The target is a DUF3805 domain-containing protein from Niastella, possibly a single domain of it.

Target sequence: MISFLVPYLFIVLNHLNINNVPMNEFELPKTWTKDFTITYSFSTTKFKFSYDSCIYTIQPGISVPQTGVFAMTDPDRTEILKMMHELKVNTIKSKKTIAAVSDGWEKSLHFGVYVIEAGTSYTMSDTHKEIFSNACEYLHGFVLMKRSKTK

Starting minibinder sequence: SRRRIALYLARYVVREYREDSSSSSSSSDDDDDREAALERLIRELAELFGGREEREIFREALAEARSQ

Predicted starting complex, target first:
Amino acid sequence: MISFLVPYLFIVLNHLNINNVPMNEFELPKTWTKDFTITYSFSTTKFKFSYDSCIYTIQPGISVPQTGVFAMTDPDRTEILKMMHELKVNTIKSKKTIAAVSDGWEKSLHFGVYVIEAGTSYTMSDTHKEIFSNACEYLHGFVLMKRSKTK
Amino acid sequence: SRRRIALYLARYVVREYREDSSSSSSSSDDDDDREAALERLIRELAELFGGREEREIFREALAEARSQ
């Protein structure tokens, strides 16, 4: 006789969501604090930008994945965070679809605890797709340029 | 927009190239290795853009920045 508790919890949770009408549920910090991270993931390509360092894995073509690290400087933190604010990544809305697709793709961006997922199993407006793509391209390009400076 | 990111990356590459060139000897094997590394970076950056039009924007921005 326990099977009816779950629907009640969903109604309560949905009621809380309906009553909460913020301009943005996600807010980028003004400064990069020591506990803030930005994470990028696409297949075997993964970046984790932390306060002091960025750890990355890149798989170029058919090669073995390349893992590396570079130091995050004050300008690096400032420029990346400024770009994310200018792109308005906090406005991206992504909704998972019901249909599963086995031949798809998936990318994710984490800004601290907030997760933005995109891919064949997600719905996103054309405007939000552009913002998401610009953010991904910027972060990936940033890592490539940093890697090129380090051996 | 996609053009903004392409322009940003193109200008960054050119800035790095000019800064290194001003400090290097023109006759060393290090210059050849640096040129190869730069060309590899340019190819990798161009491949970030999924569309042919976006890659053309990047390559055009790179050419414009190099002409200065």
């Amino acid at each position: 006789m326990i099977s009816f508790l779950v629907p009640y919890l969903f109604i309560v949770l949905n009621h809380l969501n309906i009553n909460n009408v913020p301009m943005n549920e996600f807010e980028l910090p003004k400064t990069w604090t020591k506990d803030f991270t930005i994470t990028y993931s696409f297949s075997t390509t993964k970046f984790k930008f932390s306060y002091d360092s960025c750890i990355y894995t890149i798989q170029p073509g058919i090669s073995v994945p390349q893992t590396g690290v570079f130091a995050m400087t004050d300008p690096d933190r400032t420029e990346i965070l400024k770009m994310m604010h200018e792109l308005k990544v906090n406005t991206i809305k992504s909704k998972k679809t019901i249909a599963a697709v086995s031949d798809g793709w998936e990318k994710s961006l984490h800004f601290g605890v907030y997760v933005i997922e995109a891919g064949t199993s997600y719905t996103m407006s054309d405007t939000h797709k552009e913002i998401f793509s610009n953010a991904c391209e910027y972060l990936h390009g940033f890592v490539l340029m940093k890697r090129s400076k380090t051996k | 927009s996609r053009r903004r990111i392409a322009l940003y990356l193109a200008r960054y590459v050119v800035r790095e190239y000019r800064e290194d060139s001003s400090s290097s000897s023109s006759s060393s094997d290090d210059d050849d290795d640096r040129e190869a590394a730069l060309e590899r970076l340019i190819r990798e950056l161009a491949e970030l853009f999924g569309g042919r039009e976006e890659r053309e924007i990047f390559r055009e921005a790179l050419a414009e920045a190099r002409s200065q």

All structures and binding outcomes here are computational predictions, and none has been tested by experiment.

The first candidate makes the mutation R2W in the starting design, which is the incumbent, or best design so far. The binder's R2, at the beginning of helix 1, only grazes the target's E130 and N134. Predicted binding after R2W is much weaker. The model finds no reliable placement for the mutant, so its contacts cannot be read. A large aromatic ring probably suits this polar, acidic patch less well than a flexible, positive side chain.

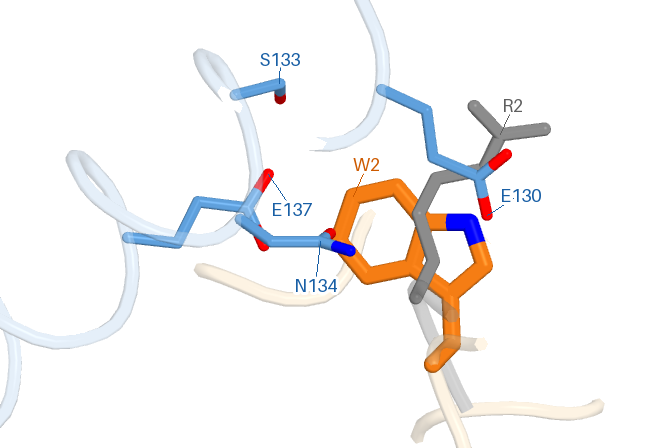
R2W near target residues E130, S133, N134 and E137, with the old side chain in gray, the new one in orange and the target's residues in blue. These views use one predicted model apiece and draw its polar contacts as dashes; the text goes by what most predictions agree on, which may be fewer bonds.

Next comes S1K/E44R. The binder's terminal S1 makes a backbone hydrogen bond with the target's N134, while E44, in helix 2, lies against the target's L144 and forms a salt bridge with R147. S1K/E44R greatly weakens binding in the prediction, and no dependable complex emerges. Placing an arginine opposite R147 could turn attraction into repulsion, but the two mutations cannot be judged separately.

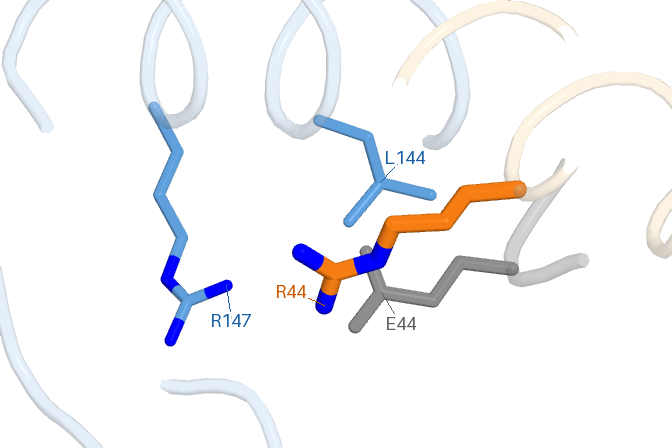
E44R beside the target's L144 and R147.

E44V changes only the glutamate that meets the target's L144 and R147. This variant is predicted to bind less avidly than the incumbent, and its position on the target is uncertain. Valine cannot pair with R147, and its branching close to the backbone is awkward in a helix. Either might contribute.

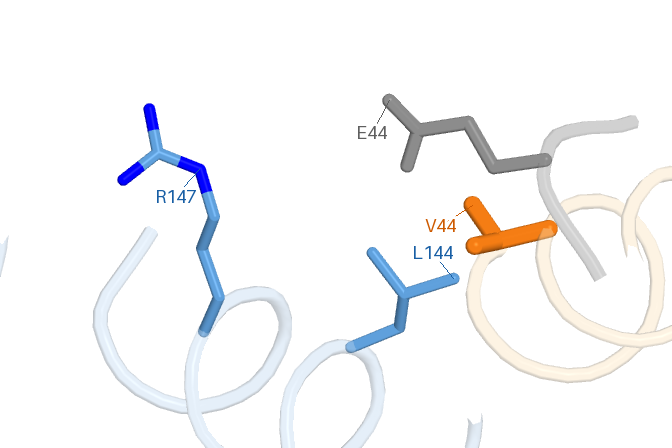
E44V with target residues L144 and R147.

L48A shortens a leucine in helix 2 that rests on the target's H140 and L144. Computed binding after L48A is far weaker, with no trustworthy bound structure. Alanine presumably cannot reach the surface that leucine covers, so the hydrophobic packing there would be lost.

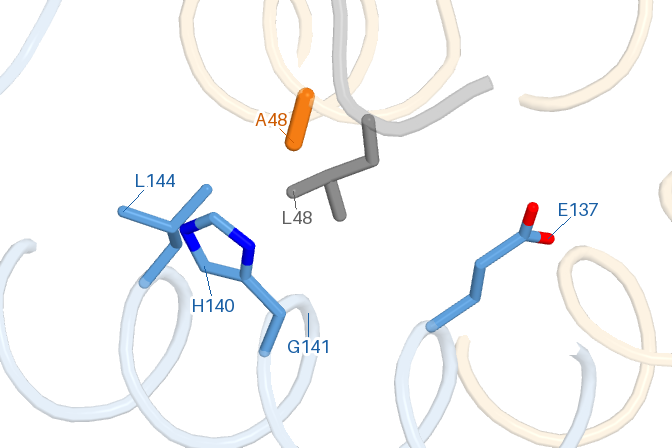
L48A facing the target's E137, H140, G141 and L144.

In L9I/E54V, the leucine in helix 1 contacts the target's G141 and M145, and the glutamate in helix 3 sits near the like charge of the target's E137. The pair is predicted to weaken binding, and the model does not settle on a complex. Any benefit from removing the repulsion is apparently outweighed. Both new residues branch next to the backbone, which may disturb packing or helix stability, but neither is tested alone.

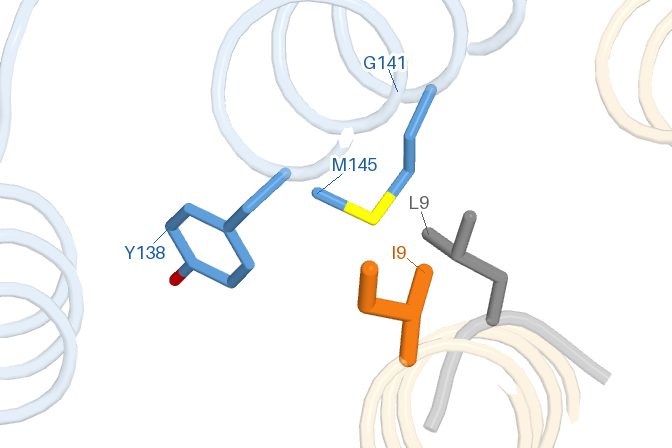
L9I near the target's Y138, G141 and M145.

Y8F removes the hydroxyl from a helix 1 tyrosine that leans on the target's Y138. The Y8F variant is expected to bind less avidly than the incumbent. No convincing pose is available to show why. Since the ring is retained, the result suggests that a polar group is useful here, perhaps because the target's E79 is nearby.

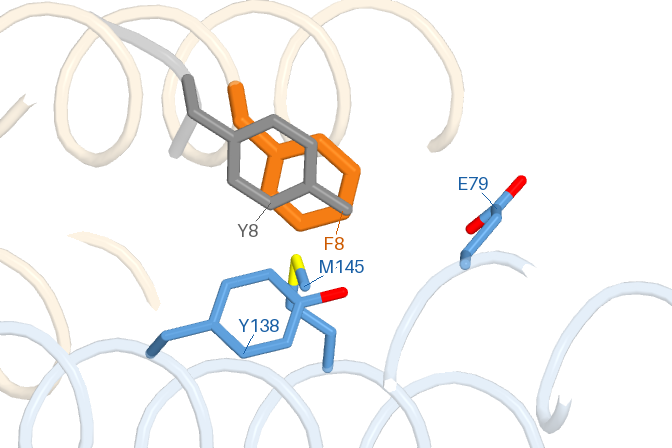
Y8F with the target's E79, Y138 and M145.

E44S returns to the binder glutamate that touches the target's L144 and pairs with R147. Predicted binding after E44S is about the same, and the incumbent stays. Serine only brushes L144, and the salt bridge is gone. Elsewhere, the binder's I5, Y8 and L9 pick up the target's L87, M83 and Y138, respectively, while I5 loses E137, L9 loses M145 and L45 loses L144. The salt bridge is therefore not indispensable in this model, possibly because the rearranged packing compensates.

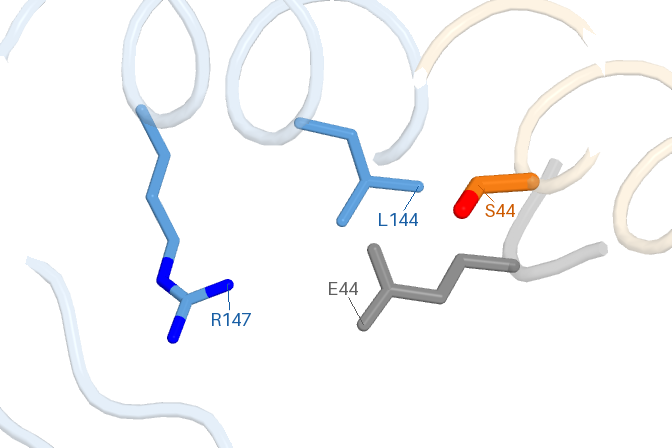
E44S opposite the target's L144 and R147.

V13T alters a helix 1 valine that has no consistent contact with the target. V13T improves predicted binding and becomes the incumbent. The threonine lies against the target's M145, and the binder's R2 gains a salt bridge with E137. The binder's I5 trades E137 for M83 and L87, while Y8 leaves Y138 and L9 leaves M145. Threonine is nearly the shape of valine, with a hydroxyl replacing a methyl, so the gain may come from a shift in how helix 1 sits rather than from any one contact.

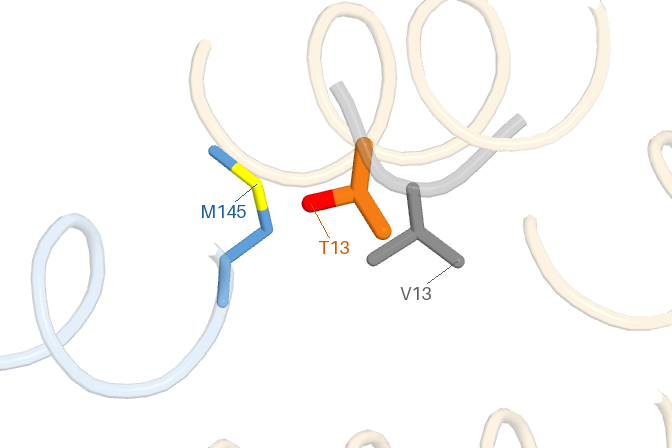
V13T near the target's M145, with the old binder laid onto the new pose.

Y12Q replaces a well-connected residue of helix 1. In the incumbent, Y12 contacts the target's P75, E79, F142 and M145 and hydrogen bonds with D76, including its backbone. The Y12Q variant is predicted to bind more avidly and takes over as incumbent. Glutamine keeps only the contact with M145. The binder's Y8 regains Y138 and switches its hydrogen bond from E86 to E79, I5 loses M83 and L87, and R40 approaches the like charge of the target's K151. Perhaps the bulky ring was keeping helix 1 from settling; a long list of contacts does not guarantee a good fit.

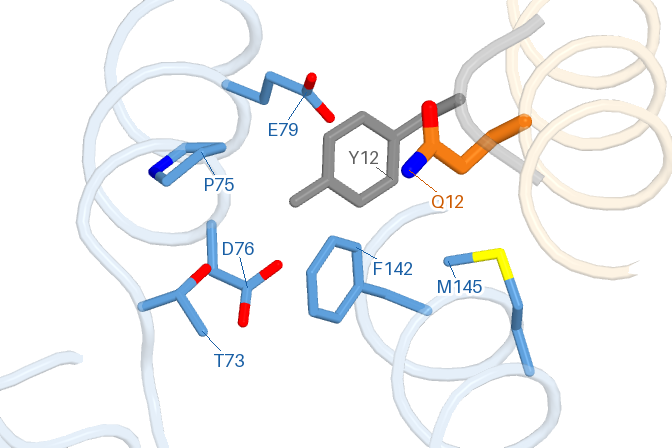
Y12Q among the target's T73, P75, D76, E79, F142 and M145.

R2Y replaces the binder arginine that now forms a salt bridge with the target's E137. Modelled binding after R2Y is much weaker. Tyrosine makes no lasting contact with the target. Farther along the helix, the binder's T13 packs against M145, and Y17 hydrogen bonds to S148 and touches K149, but these gains do not make up the difference. Both aromatic replacements at position 2 fare badly, which suggests that this acidic neighborhood favors a positive charge.

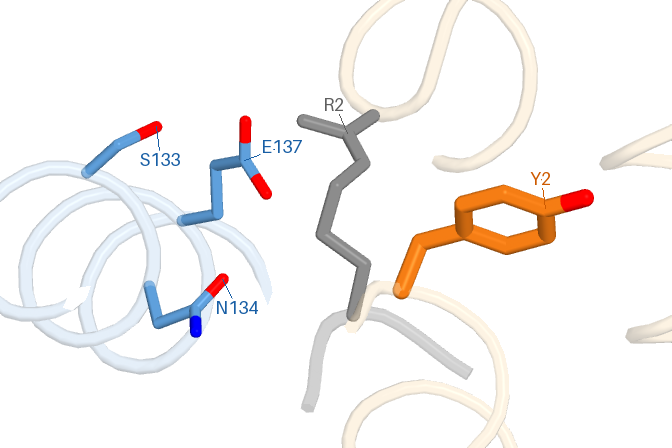
R2Y beside the target's S133, N134 and E137.

L45F enlarges a helix 2 leucine that sits over the target's G141 and L144. L45F is predicted to weaken binding. Phenylalanine touches the same residues, while the binder's L9 and Q12 gain contact with F142 and T13 with M145. The contacts alone do not explain the loss. One possibility is that a rigid ring fits less comfortably than leucine where the helices come close at G141.

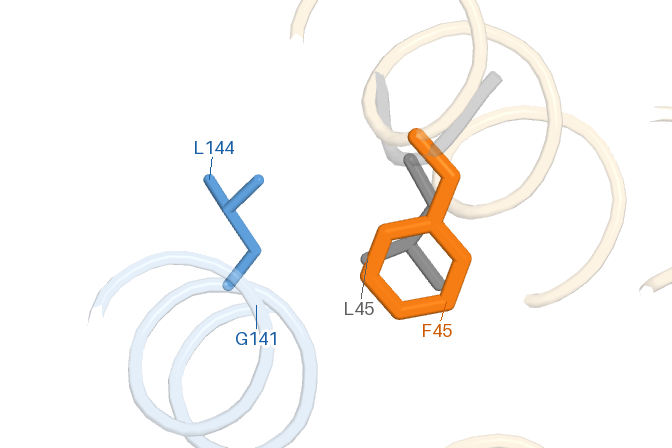
L45F over the target's G141 and L144.

The next candidate is Y8R/S22A. The binder's Y8 hydrogen bonds to the target's E79 and packs with M83 and Y138, whereas S22, farther along helix 1, has no regular target contact. This variant is expected to bind more avidly and becomes the incumbent. R8 keeps M83 and forms a salt bridge with E86, although it also lies near the positive K82; A22 stays out of the interface. Arginine's long chain and charged tip plausibly suit a methionine next to a glutamate. Alanine may also stabilize the helix, so the credit cannot be assigned to either alone.

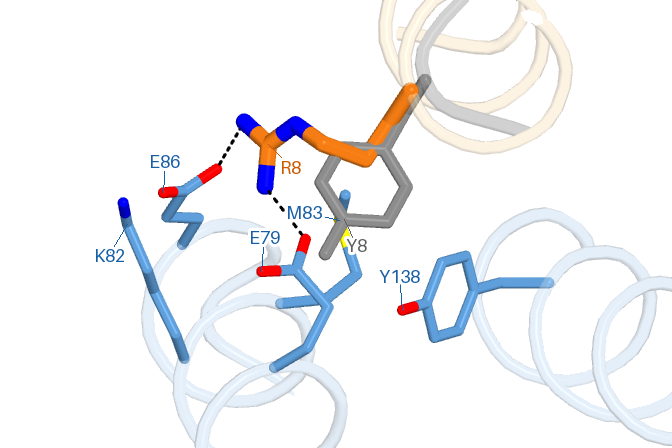
Y8R with the target's E79, K82, M83, E86 and Y138.

A37R/R55E changes an alanine in helix 2 that just reaches the target's S148, and an arginine in helix 3 with no persistent target contact. Predicted binding after the pair is essentially unchanged, so it is not carried forward. R37 hydrogen bonds to the backbone of S148, and E55 remains uninvolved. A bond at the exposed rim may be worth little because water competes for it, though the two mutations could also offset each other.

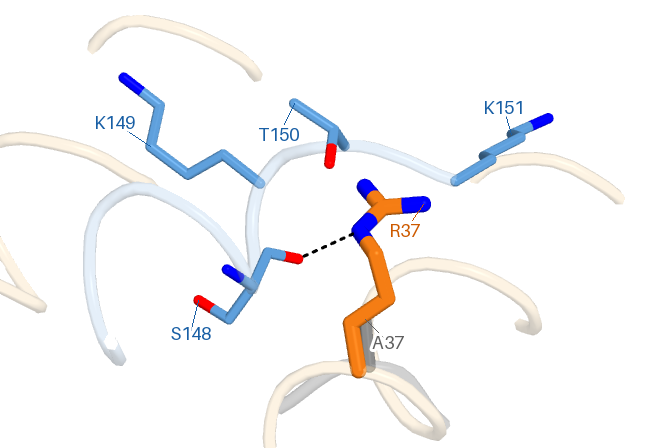
A37R near the target's S148, K149, T150 and K151.

S1E/E44Q alters the binder's S1, now only lightly touching the target's N134, and E44, still against L144 and paired with R147. S1E/E44Q sharply weakens predicted binding. E1 finds no stable partner, and Q44 keeps L144 but loses the salt bridge. The added negative charge at position 1 may also be unwelcome near the target's E130 and E137, but this candidate alone cannot separate the effects.

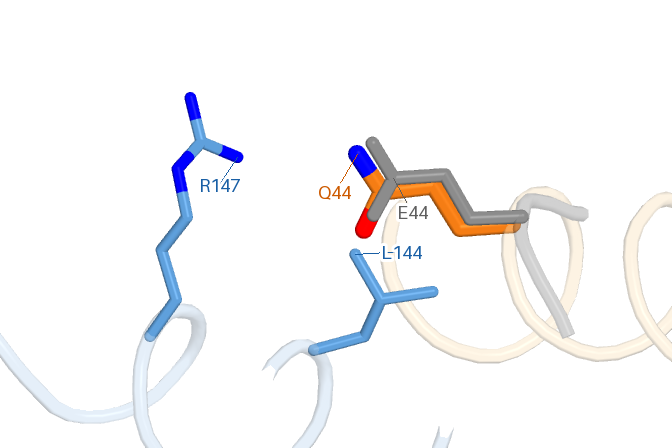
The E44Q mutation of S1E/E44Q, beside the target's L144 and R147.

L48I swaps leucine for its isomer at a position that now contacts the target's E137 and H140. The L48I variant is predicted to bind far less avidly than the incumbent. Isoleucine touches both residues and L144 as well, so lost contacts are not the explanation. Together with L48A, this suggests that the site depends on leucine's particular reach and shape, and that hydrophobicity is not enough.

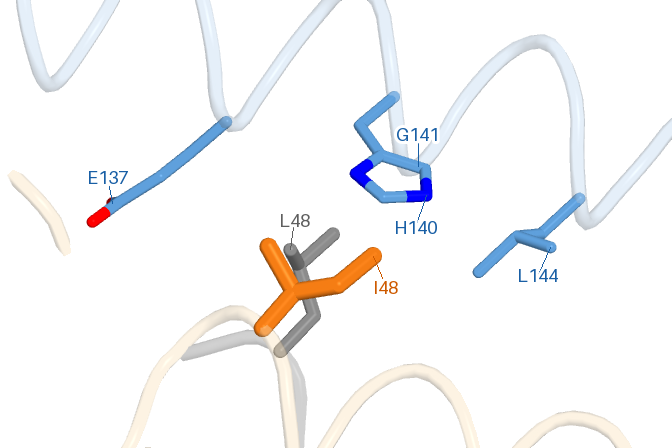
L48I facing the target's E137, H140, G141 and L144.

E44Q is now made by itself, neutralizing the glutamate that meets the target's L144 and R147. Computed binding after E44Q is weaker. Glutamine preserves the packing on L144 without the salt bridge, so the charge appears to help here, even though serine was tolerated in the starting design alongside shifts in packing. The loss is smaller than with S1E/E44Q, which implies that S1E adds a penalty in that pair.

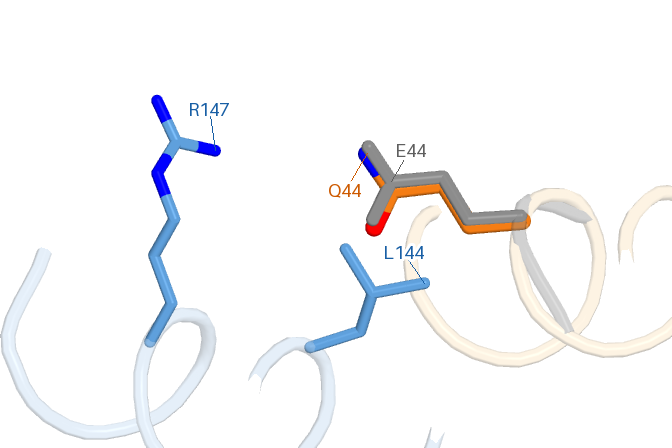
E44Q alone, with the target's L144 and R147.

R8Y/T13V restores two starting residues. The binder's R8 lies on the target's M83 and pairs with E86, close to K82, while T13 at this stage only skims M145. The double reversion weakens binding in the model. Y8 again hydrogen bonds to E79 and contacts M83 and Y138, and V13 packs against M145. The result agrees with the earlier gains without apportioning the loss. Since valine can also reach M145, that contact is unlikely to explain threonine's earlier advantage.

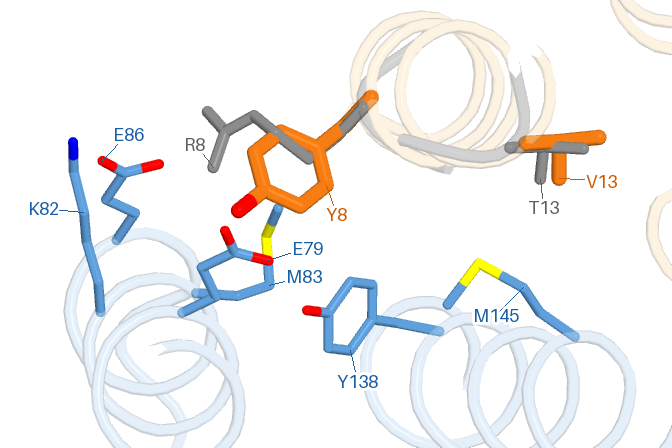
R8Y/T13V with the target's E79, K82, M83, E86, Y138 and M145.

R8H changes only the binder arginine that contacts the target's M83 and E86 near K82. The R8H variant is expected to bind less avidly than the incumbent. Histidine behaves like tyrosine, hydrogen bonding to E79 and packing with M83 and Y138, without the salt bridge to E86. Because nothing else is mutated, this supports a role for arginine itself, probably through its reach and charge.

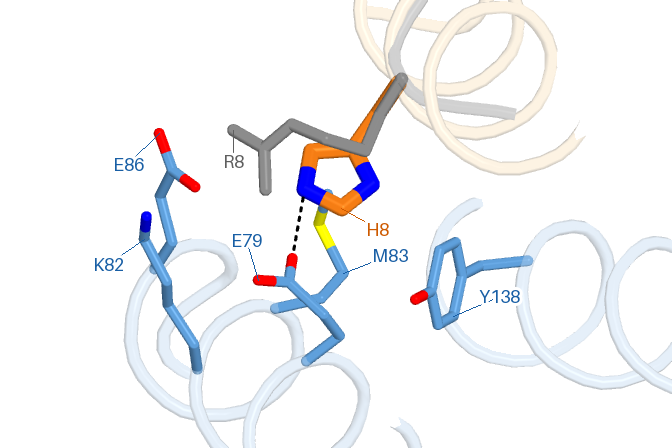
R8H among the target's E79, K82, M83, E86 and Y138.

The best design overall is the Y8R/S22A candidate, which also carries V13T and Y12Q. It is predicted to bind far better than the starting design, and its interface is modelled with confidence.

Final sequence: SRRRIALRLARQTVREYREDSASSSSSSDDDDDREAALERLIRELAELFGGREEREIFREALAEARSQ

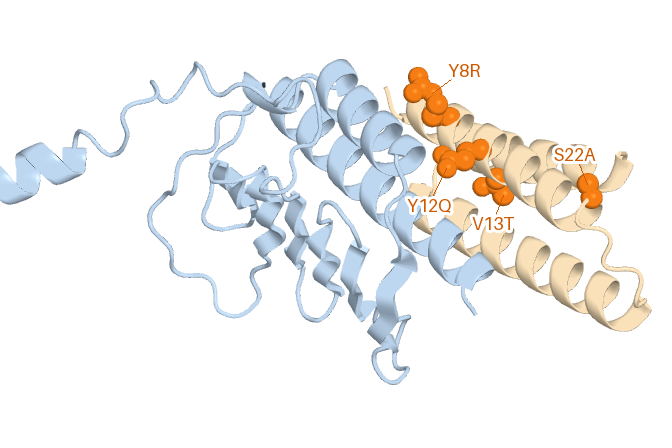
The final complex, with the target in pale blue, the binder in pale orange and the side chains that differ from the start as orange spheres.

For this target, the predictions favor two binder helices laid against the helical stretch from N134 to K149. Hydrophobic side chains form the center: the binder's I5 meets the target's M83, N134 and Y138, L9 meets Y138 and G141, L41 meets L144, M145 and S148, L45 covers G141, L48 meets E137 and H140, and F49 meets E137. Leucine is preferred at 45 and especially at 48, while I5, L41 and F49 are never varied.

Around that center, the predictions favor complementary charges: binder R2 opposite the target's E137, R8 opposite E86, and E44 opposite R147, although serine is tolerated at 44 in the starting design. The untested E16 also pairs with the target's K146 and K149. Near the target's M145, polar residues of modest size do better, with glutamine at binder position 12 and threonine at 13.

The changes to avoid, on these predictions, are aromatic rings at binder positions 2, 8, 12 and 45, alanine or isoleucine at 48, valine or glutamine at 44, and probably glutamate at 1. Fit and charge appear to matter more here than adding contacts.